How can an antibody grip a surface that mixes exposed hydrophobic side chains with clusters of glutamates? Covering the former is favorable, but covering a carboxylate without offering it a partner costs energy. This site, on a redoxin domain-containing protein from Flavobacteriia, presents both.

Target sequence: MQPTKLDKQLFLELIHDFENLRQWVYKGNKPAIIHFTAEWCAPCNEMRERLQKLAVEYNGAVEFYEVNVDEEEELAIEFGIVNIPSVLFIPEHGEPMMQPGPVAEQVLKGVIDKVLLELFRSAG

Starting antibody Fv: VH: DVKLVESGGGLVKPGGSLKLSCAASGFTFERYWMSWVRQTPEKRLEWVAIILFAGDDTYYSDSVKGRFTISRDNAKNTLYLQMSSLKSEDTAMYYCTRPSGPVGSFSTQKYWGQGTSVTVSS VL: DIQMTQSPASLSASVGETVTITCRASGNIRRLLAWYQQKQGKSPQLLVYNANRLADGVPSRFSGSGSGTQYSLKINSLQPEDFGSYYCQHSYTLPSTFGGGTKLEIK

In silico complex, binder last:
């Protein structure tokens, strides 16, 4: 399970049109995760492996994407990426959340279960 | 509506301790980074600390690192700042903030409380 | 740490005038810059993020610009409610730092 690589054009088409909108409007129909990464980033390799494992485990319930910050400088600027790896969590409804730095697998699963899929949601 | 209400400020002597609280409502608290920003009597704004949504990762400005601890209780929708070894330069209005996060900058403060005043005076 | 130098420190202008406030960063902040307005006795309020993007609900008479180390906030056709203090902030590195502020007084 390899993540879909996003360039700027695909991001505008699949995720959010930040060129024409002043507020977040997610275009997808299921939650997503975007991994901001680069070839030179050693911790990103482990992060990539964790995300590939989770992509299989969640069986398509969450879309997995990757952005190379060296190739997609405008996307990195748009999201304020100053550290890699960074992970953007995109719920189906509402605003996304950015997590800078490496994320442990159990934290990734917790965010997927509680925030993206809302499996243990409390009112509020 | 997003609401942030700080409390726990007051007058304290140098070397003392104080714990600030921020009660949050109007949003799903556990989904958001939370931070503290302070404003000195000279009206300078200074970022103090940030805590990620699960509470596992915290970041501090150099001026407070080792003396202040940011924490959160997601079951109570409450953000905390434990301040220790207080100095006169810690005198400020302390604001609880929620960043925007979705596009542009995750450390930009979109929502602010009214603030709680801390005075460190011998 | 990246330092923000904001100028002028204070400014007086009449309703209807156009004013410009500037911030200089001690290093390239790659347009990761925000502007805040603070009215007396109130908390800061976000005006601009990413150098030139207006926050929701902000009037179009406000505009931000800049790149690299030089950034500006422009307020066209000043209104009485624009009185207060203005701050820039970079979000390129931690710690995120603010400019020293500009006090805008309406004549």
């Amino acid at each position: 399970m390899q993540p879909t690589k996003l360039d700027k054009q695909l991001f505008l088409e699949l995720i959010h049109d930040f060129e024409n909108l002043r507020q977040w409007v997610y275009k997808g129909n299921k939650p997503a995760i975007i991994h901001f990464t680069a070839e030179w980033c050693a911790p990103c390799n482990e992060m990539r492996e964790r995300l590939q494992k989770l992509a299989v485990e969640y069986n398509g319930a969450v879309e997995f994407y990757e952005v190379n910050v060296d190739e997609e400088e405008e996307l990195a600027i748009e999201f304020g990426i100053v550290n890699i790896p960074s992970v953007l969590f995109i719920p189906e409804h509402g605003e996304p959340m950015m997590q800078p730095g490496p994320v442990a697998e159990q934290v990734l699963k917790g965010v997927i279960d509680k925030v993206l899929l809302e499996l243990f949601r409390s009112a509020g | 509506d997003v609401k942030l209400v700080e409390s726990g400020g007051g007058l304290v002597k140098p070397g003392g301790s104080l714990k600030l609280s921020c009660a949050a409502s109007g949003f799903t608290f556990e989904r958001y980074w939370m931070s503290w920003v302070r404003q000195t009597p000279e009206k300078r704004l200074e970022w103090v600390a940030i805590i990620l949504f699960a509470g596992d990762d915290t970041y501090y400005s150099d001026s407070v690192k080792g003396r202040f601890t940011i924490s959160r209780d997601n079951a109570k929708n409450t953000l905390y700042l434990q301040m220790s070894s207080l100095k006169s330069e810690d005198t400020a209005m302390y604001y609880c903030t929620r960043p925007s996060g979705p596009v542009g900058s995750f450390s930009t403060q979109k929502y602010w409380g009214q603030g709680t005043s801390v005075t460190v005076s011998s | 740490d990246i330092q923000m130098t904001q100028s002028p420190a204070s400014l007086s202008a009449s309703v209807g005038e156009t004013v410009t406030i500037t911030c200089r960063a001690s290093g390239n902040i790659r347009r990761l810059l925000a502007w805040y307005q603070q009215k007396q006795g109130k908390s800061p309020q976000l005006l601009v993020y990413n150098a030139n993007r207006l926050a929701d609900g902000v009037p179009s008479r406000f505009s931000g610009s800049g790149s690299g180390t030089q950034y500006s906030l422009k307020i066209n056709s000043l209104q009485p409610e624009d009185f207060g203090s203005y701050y820039c902030q970079h979000s390129y590195t931690l710690p995120s730092t603010f400019g020293g502020g500009t006090k805008l007084e309406i004549k």

Structures and outcomes here are all computed, and no affinity has been measured. Antibody residues carry H: or L: for the heavy or light chain and are numbered sequentially along each; unprefixed residues belong to the target.

At the start, H:W33, H:L52, H:F53 and H:F106 cover the target strand running from M97 to P100. Around them, H:R98, L:R30 and L:R53 form salt bridges with E95, E73 and E78, respectively. Each variant is compared with the parent sequence, the best design so far.

The first variant combines F to Y at position H:53, L to Y at position L:54 and Y to W at position L:92, and the parent sequence is predicted to remain the better binder. The original residues rest against F89, M97 and V111, against R22, and against V82, respectively. All three replacements add bulk, and one puts a hydroxyl on a hydrophobic patch. The variant has no reliable placement on the target, so the cause cannot be singled out.

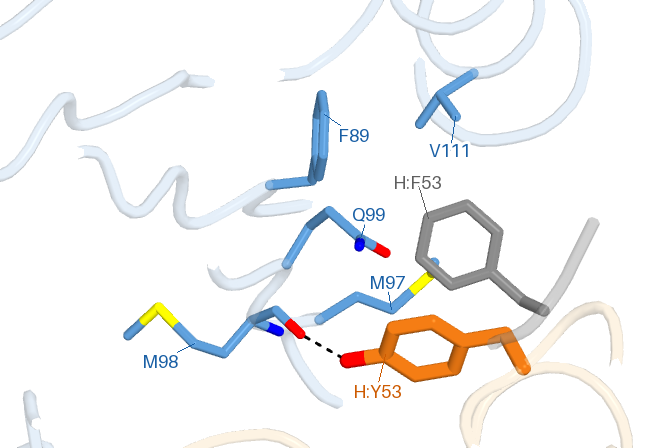
F to Y at position H:53 near target F89, M97 and V111, with old side chains gray, new ones orange and target residues blue. Dashes in these pictures mark polar contacts in a single prediction; the text follows the consensus of the predictions, so the two can differ.

According to the model, R to L at position L:30 decreases binding. Arginine in this CDR-L1 position pairs with E73, which leucine cannot do. The docking becomes uncertain, suggesting that the charge pair helps position the light chain.

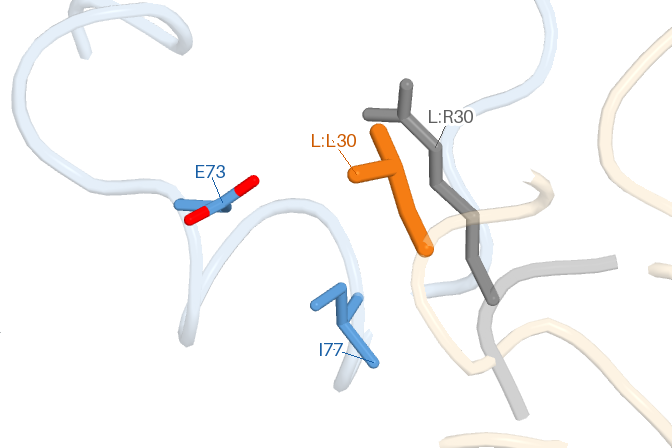
R to L at position L:30, with target E73 and I77.

R to L at position L:53 is predicted to make the antibody less sticky toward the target. This CDR-L2 arginine both pairs with E78 and hydrogen-bonds to the backbone of F18. Leucine can do neither, which probably explains why no dependable complex emerges.

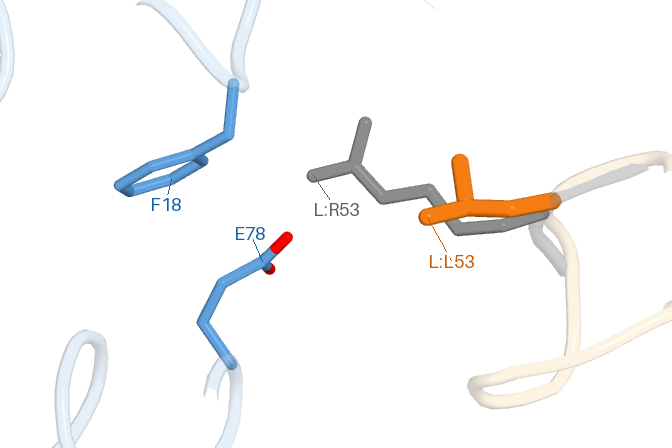
R to L at position L:53, overlaid on the earlier pose, with target F18 and E78.

For D to T at position H:57, the prediction is an improvement over the parent sequence. Aspartate's hydrogen bond to Q99 disappears and threonine makes no lasting contact, while L:R31 gains packing against I77. Removing a negative charge near an acidic target may help, though the contacts alone do not explain the gain. The replacement is carried forward.

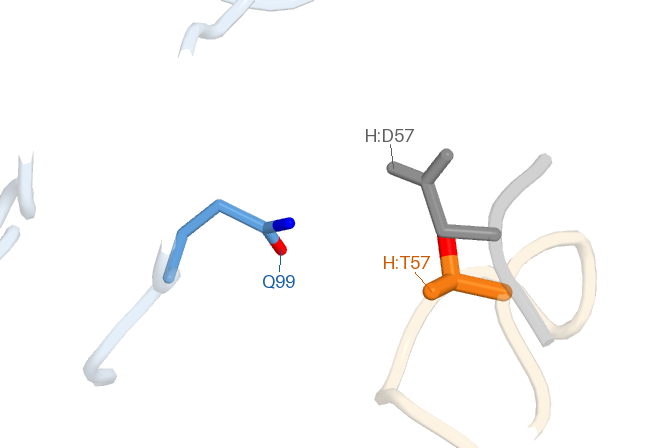
D to T at position H:57, with target Q99.

A variant with A to L at position H:54, V to P at position H:103 and S to P at position H:105 should come out ahead. Leucine reaches Q99 and V107, where alanine had no stable contact. H:P103 lies against R22 and Q23 instead of valine's partner E78, and H:P105 only grazes E78 to G80. H:T57 now hydrogen-bonds to Q99, while L:V58 loses a backbone bond to R22. Added hydrophobic contact and a stiffer CDR-H3 are both plausible causes. All three replacements join the parent sequence, with the credit undivided.

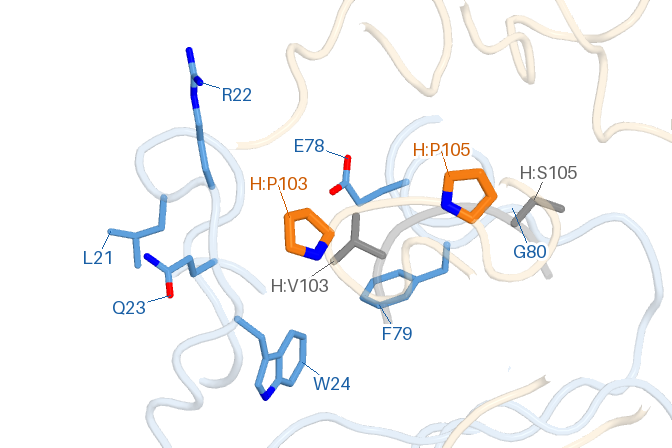
V to P at position H:103 and S to P at position H:105, with target L21 to W24 and E78 to G80.

Together, Y to F at position H:32, R to D at position L:30 and D to N at position L:56 sharply lower predicted binding. The first removes the hydroxyl from a residue that hydrogen-bonds to E95, the second turns the partner of E73 into a like charge, and the third alters a residue that merely brushes R22 and Q23. The model finds no convincing pose. Charge repulsion fits the earlier leucine result at L:30, but is not isolated here.

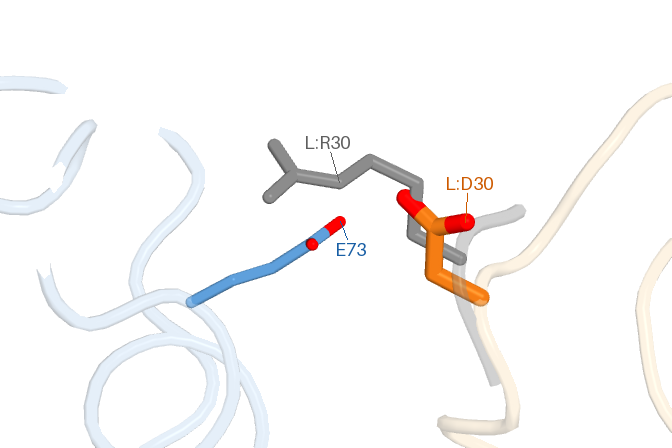
R to D at position L:30, with target E73.

With F to I at position H:106, the parent sequence is expected to be by far the better binder. Phenylalanine in CDR-H3 sits against L88 and M98, whereas isoleucine holds no lasting contact. Hydrophobicity alone seems insufficient; the ring's reach and flat shape probably matter.

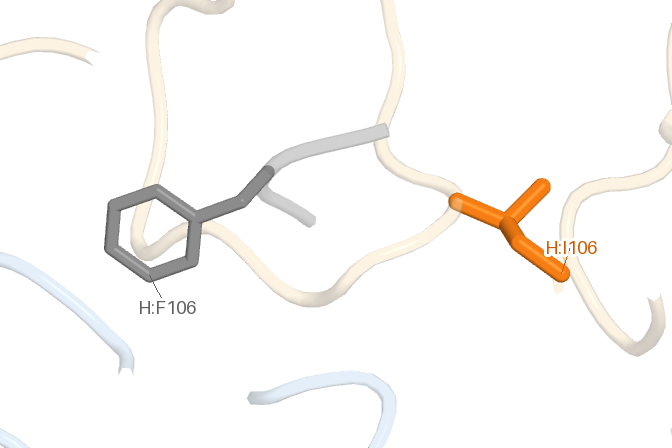
F to I at position H:106, with the old binder overlaid on the new pose and no target residue close enough to draw.

In the model, combining F to L at position H:53, P to Y at position H:105 and F to W at position H:106 greatly decreases binding. H:F53 spans F89, M97 to Q99 and V111, and leucine offers less surface. Meanwhile, two larger side chains enter CDR-H3, where proline skims E78 to G80 and phenylalanine meets L88 and M98. Lost packing or crowding could be responsible, but the complex is too uncertain to tell.

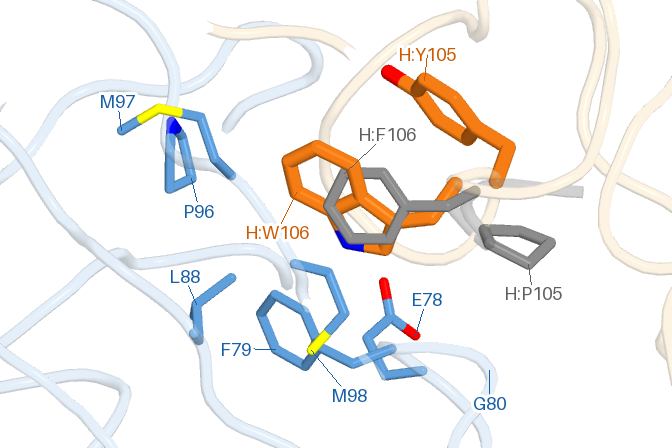
P to Y at position H:105 and F to W at position H:106, with target E78 to G80, L88 and P96 to M98.

P to G at position H:102 renders the antibody stickier in the prediction. Proline lies against W24, F79 and P96, while glycine makes only glancing contact with W24, E95 and P96. However, neighboring H:P103 now packs against H16, W24 and F79. Glycine's small size and backbone freedom may let that proline settle among the aromatic rings. The glycine is kept.

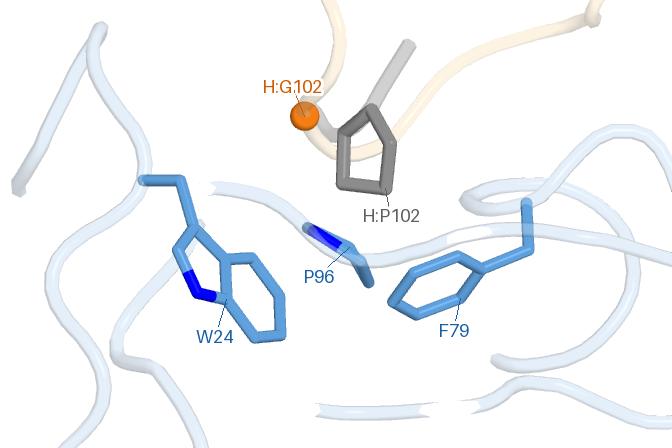
P to G at position H:102, with target W24, F79 and P96.

For A to E at position L:55, the forecast is a steep decline. Alanine's backbone hydrogen bond to R22 is lost, along with the contacts of L:L54 and L:V58 with R22 and the bond from L:N50 to the I77 backbone. Glutamate forms no salt bridge with R22 in exchange. In this sequence, CDR-L2 appears to loosen as a whole.

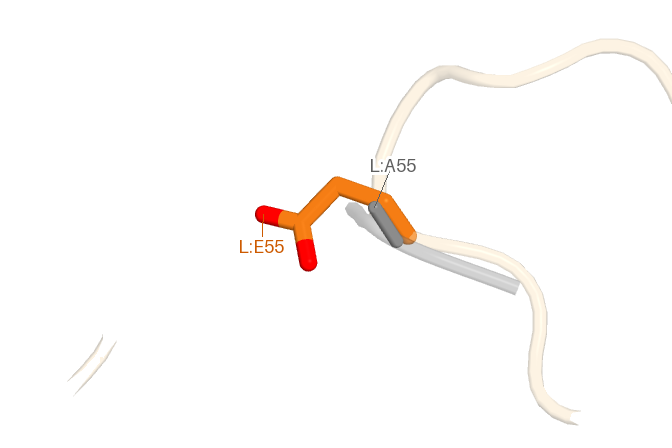
A to E at position L:55, with the old binder overlaid on the new pose and no target residue close enough to draw.

A variant carrying P to M at position H:105, Y to T at position L:49 and A to S at position L:55 should fall far behind. Methionine contacts P96 instead of proline's partner G80, threonine loses the framework tyrosine's faint contact with R22, and L:N50 loses its bond to I77. Serine keeps the backbone bond to R22, so preserving that bond is not enough. Altered loop shape or support is a possible cause.

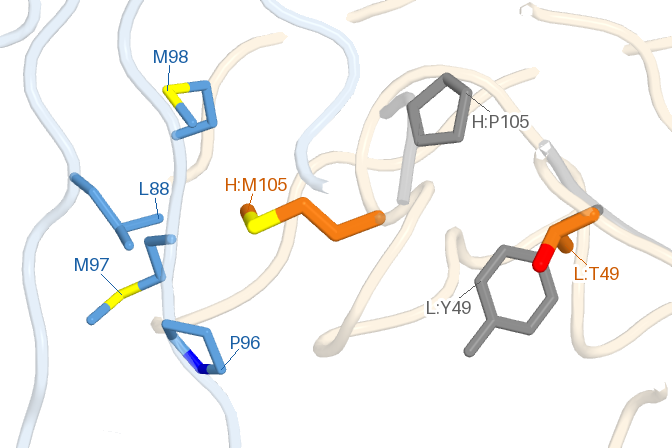
P to M at position H:105 and Y to T at position L:49, with the old binder overlaid on the new pose and target L88 and P96 to M98 drawn.

Here L to M at position H:54 lowers computed binding substantially. Leucine lies against Q99 and V107, but methionine just skims V111 and K114. Farther away, H:P103 loses H16 and H:G104 loses its backbone bond to E78. The branched side chain may seat the heavy chain better than the longer, more flexible one.

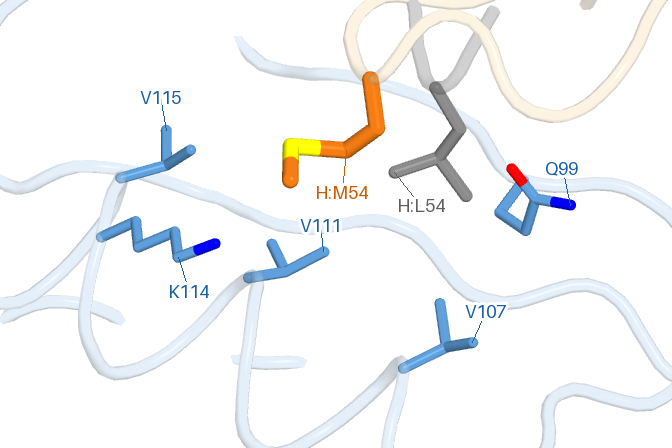
L to M at position H:54, with target Q99, V107, V111, K114 and V115.

With S to M at position H:100, Q to P at position H:109 and A to E at position L:55, the parent sequence is predicted to be outperformed. Neither heavy-chain position contacts the target steadily, and serine's faint contact with E95 goes. Yet H:F106 gains P96 and M97, L:D56 packs against R22, and L:E55 now keeps the backbone bond to R22. Since this glutamate fares badly alone, one or both CDR-H3 replacements presumably accommodate it, perhaps by reshaping the loop. All three are carried forward.

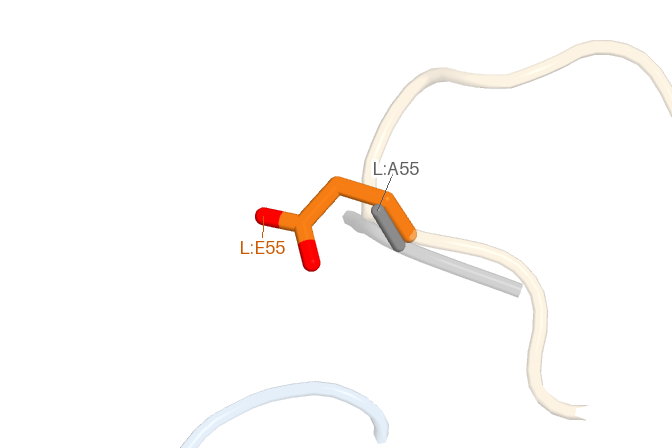
A to E at position L:55, with no target residue close enough to draw.

According to the model, L to I at position L:94 leaves binding about the same. Neither isomer has a lasting target contact from this CDR-L3 position, so there is little to gain or lose. The parent sequence keeps leucine.

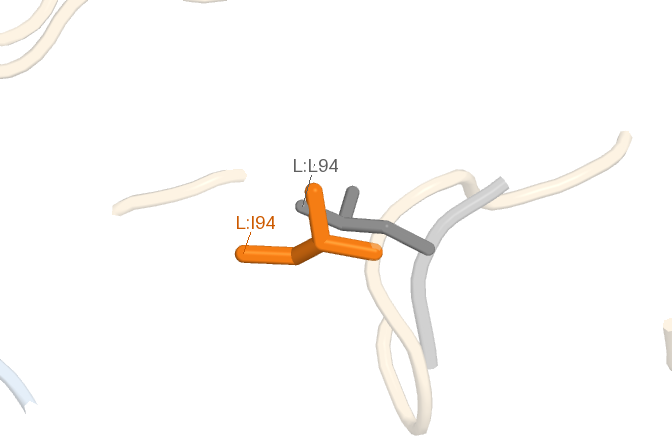
L to I at position L:94, with no target residue close enough to draw.

Combining G to E at position H:55, P to S at position H:105 and K to L at position H:110 is predicted to make the antibody much less sticky. H:55 and H:110 have no steady target contact before or after, and serine gives up proline's packing on G80. Elsewhere H:F53, H:L54 and L:R30 gain packing, but the H:R98 salt bridge with E95 is lost, as are the contacts of H:P103 with H16 and L:L32 with I77. A more negative antibody or a looser CDR-H3 could account for the decline.

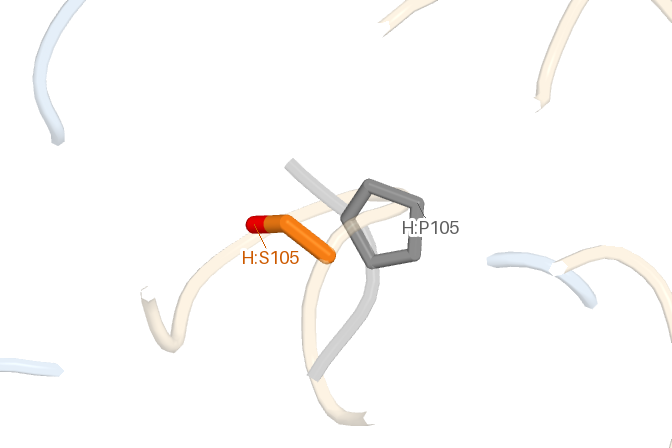
P to S at position H:105, with the old binder overlaid on the new pose and no target residue close enough to draw.

The best design overall carries H:L54, H:T57, H:M100, H:G102, H:P103, H:P105, H:P109 and L:E55. It is predicted to bind far better than the starting antibody, with a confidently modelled interface.

Final sequence: VH: DVKLVESGGGLVKPGGSLKLSCAASGFTFERYWMSWVRQTPEKRLEWVAIILFLGDTTYYSDSVKGRFTISRDNAKNTLYLQMSSLKSEDTAMYYCTRPMGGPGPFSTPKYWGQGTSVTVSS VL: DIQMTQSPASLSASVGETVTITCRASGNIRRLLAWYQQKQGKSPQLLVYNANRLEDGVPSRFSGSGSGTQYSLKINSLQPEDFGSYYCQHSYTLPSTFGGGTKLEIK

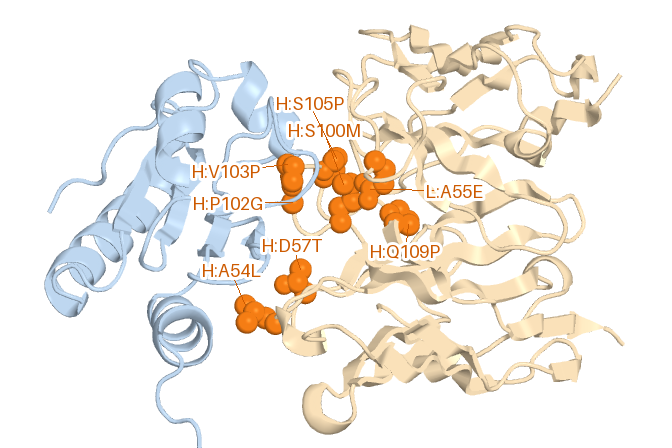
The whole final complex, with the target pale blue, the antibody pale orange and side chains that differ from the start as orange spheres.

The predictions favor a well-fitted hydrophobic center, with phenylalanine at H:106 against L88 and P96 to M98. Beside it, H:F53 covers F89 and M97, and H:W33 covers M98 and P100, though neither is varied alone. Leucine is preferred to methionine at H:54, even though its contacts do not persist in the final model, and threonine to aspartate at H:57. In CDR-H3, glycine is favored at H:102, next to a proline that packs against H16, F18, W24 and F79. Every variant replacing H:P105 does worse, always in company with other changes.

Around this center, the models favor arginines at L:30 and L:53 for E73 and E78, and they retain H:R98 and H:Y32 at E95, H:R31 at E118 and the CDR-L2 backbone bonds to R22. They argue against removing the glutamates' positive partners, trading the H:106 ring for isoleucine, or introducing L:E55 without its accompanying CDR-H3 replacements.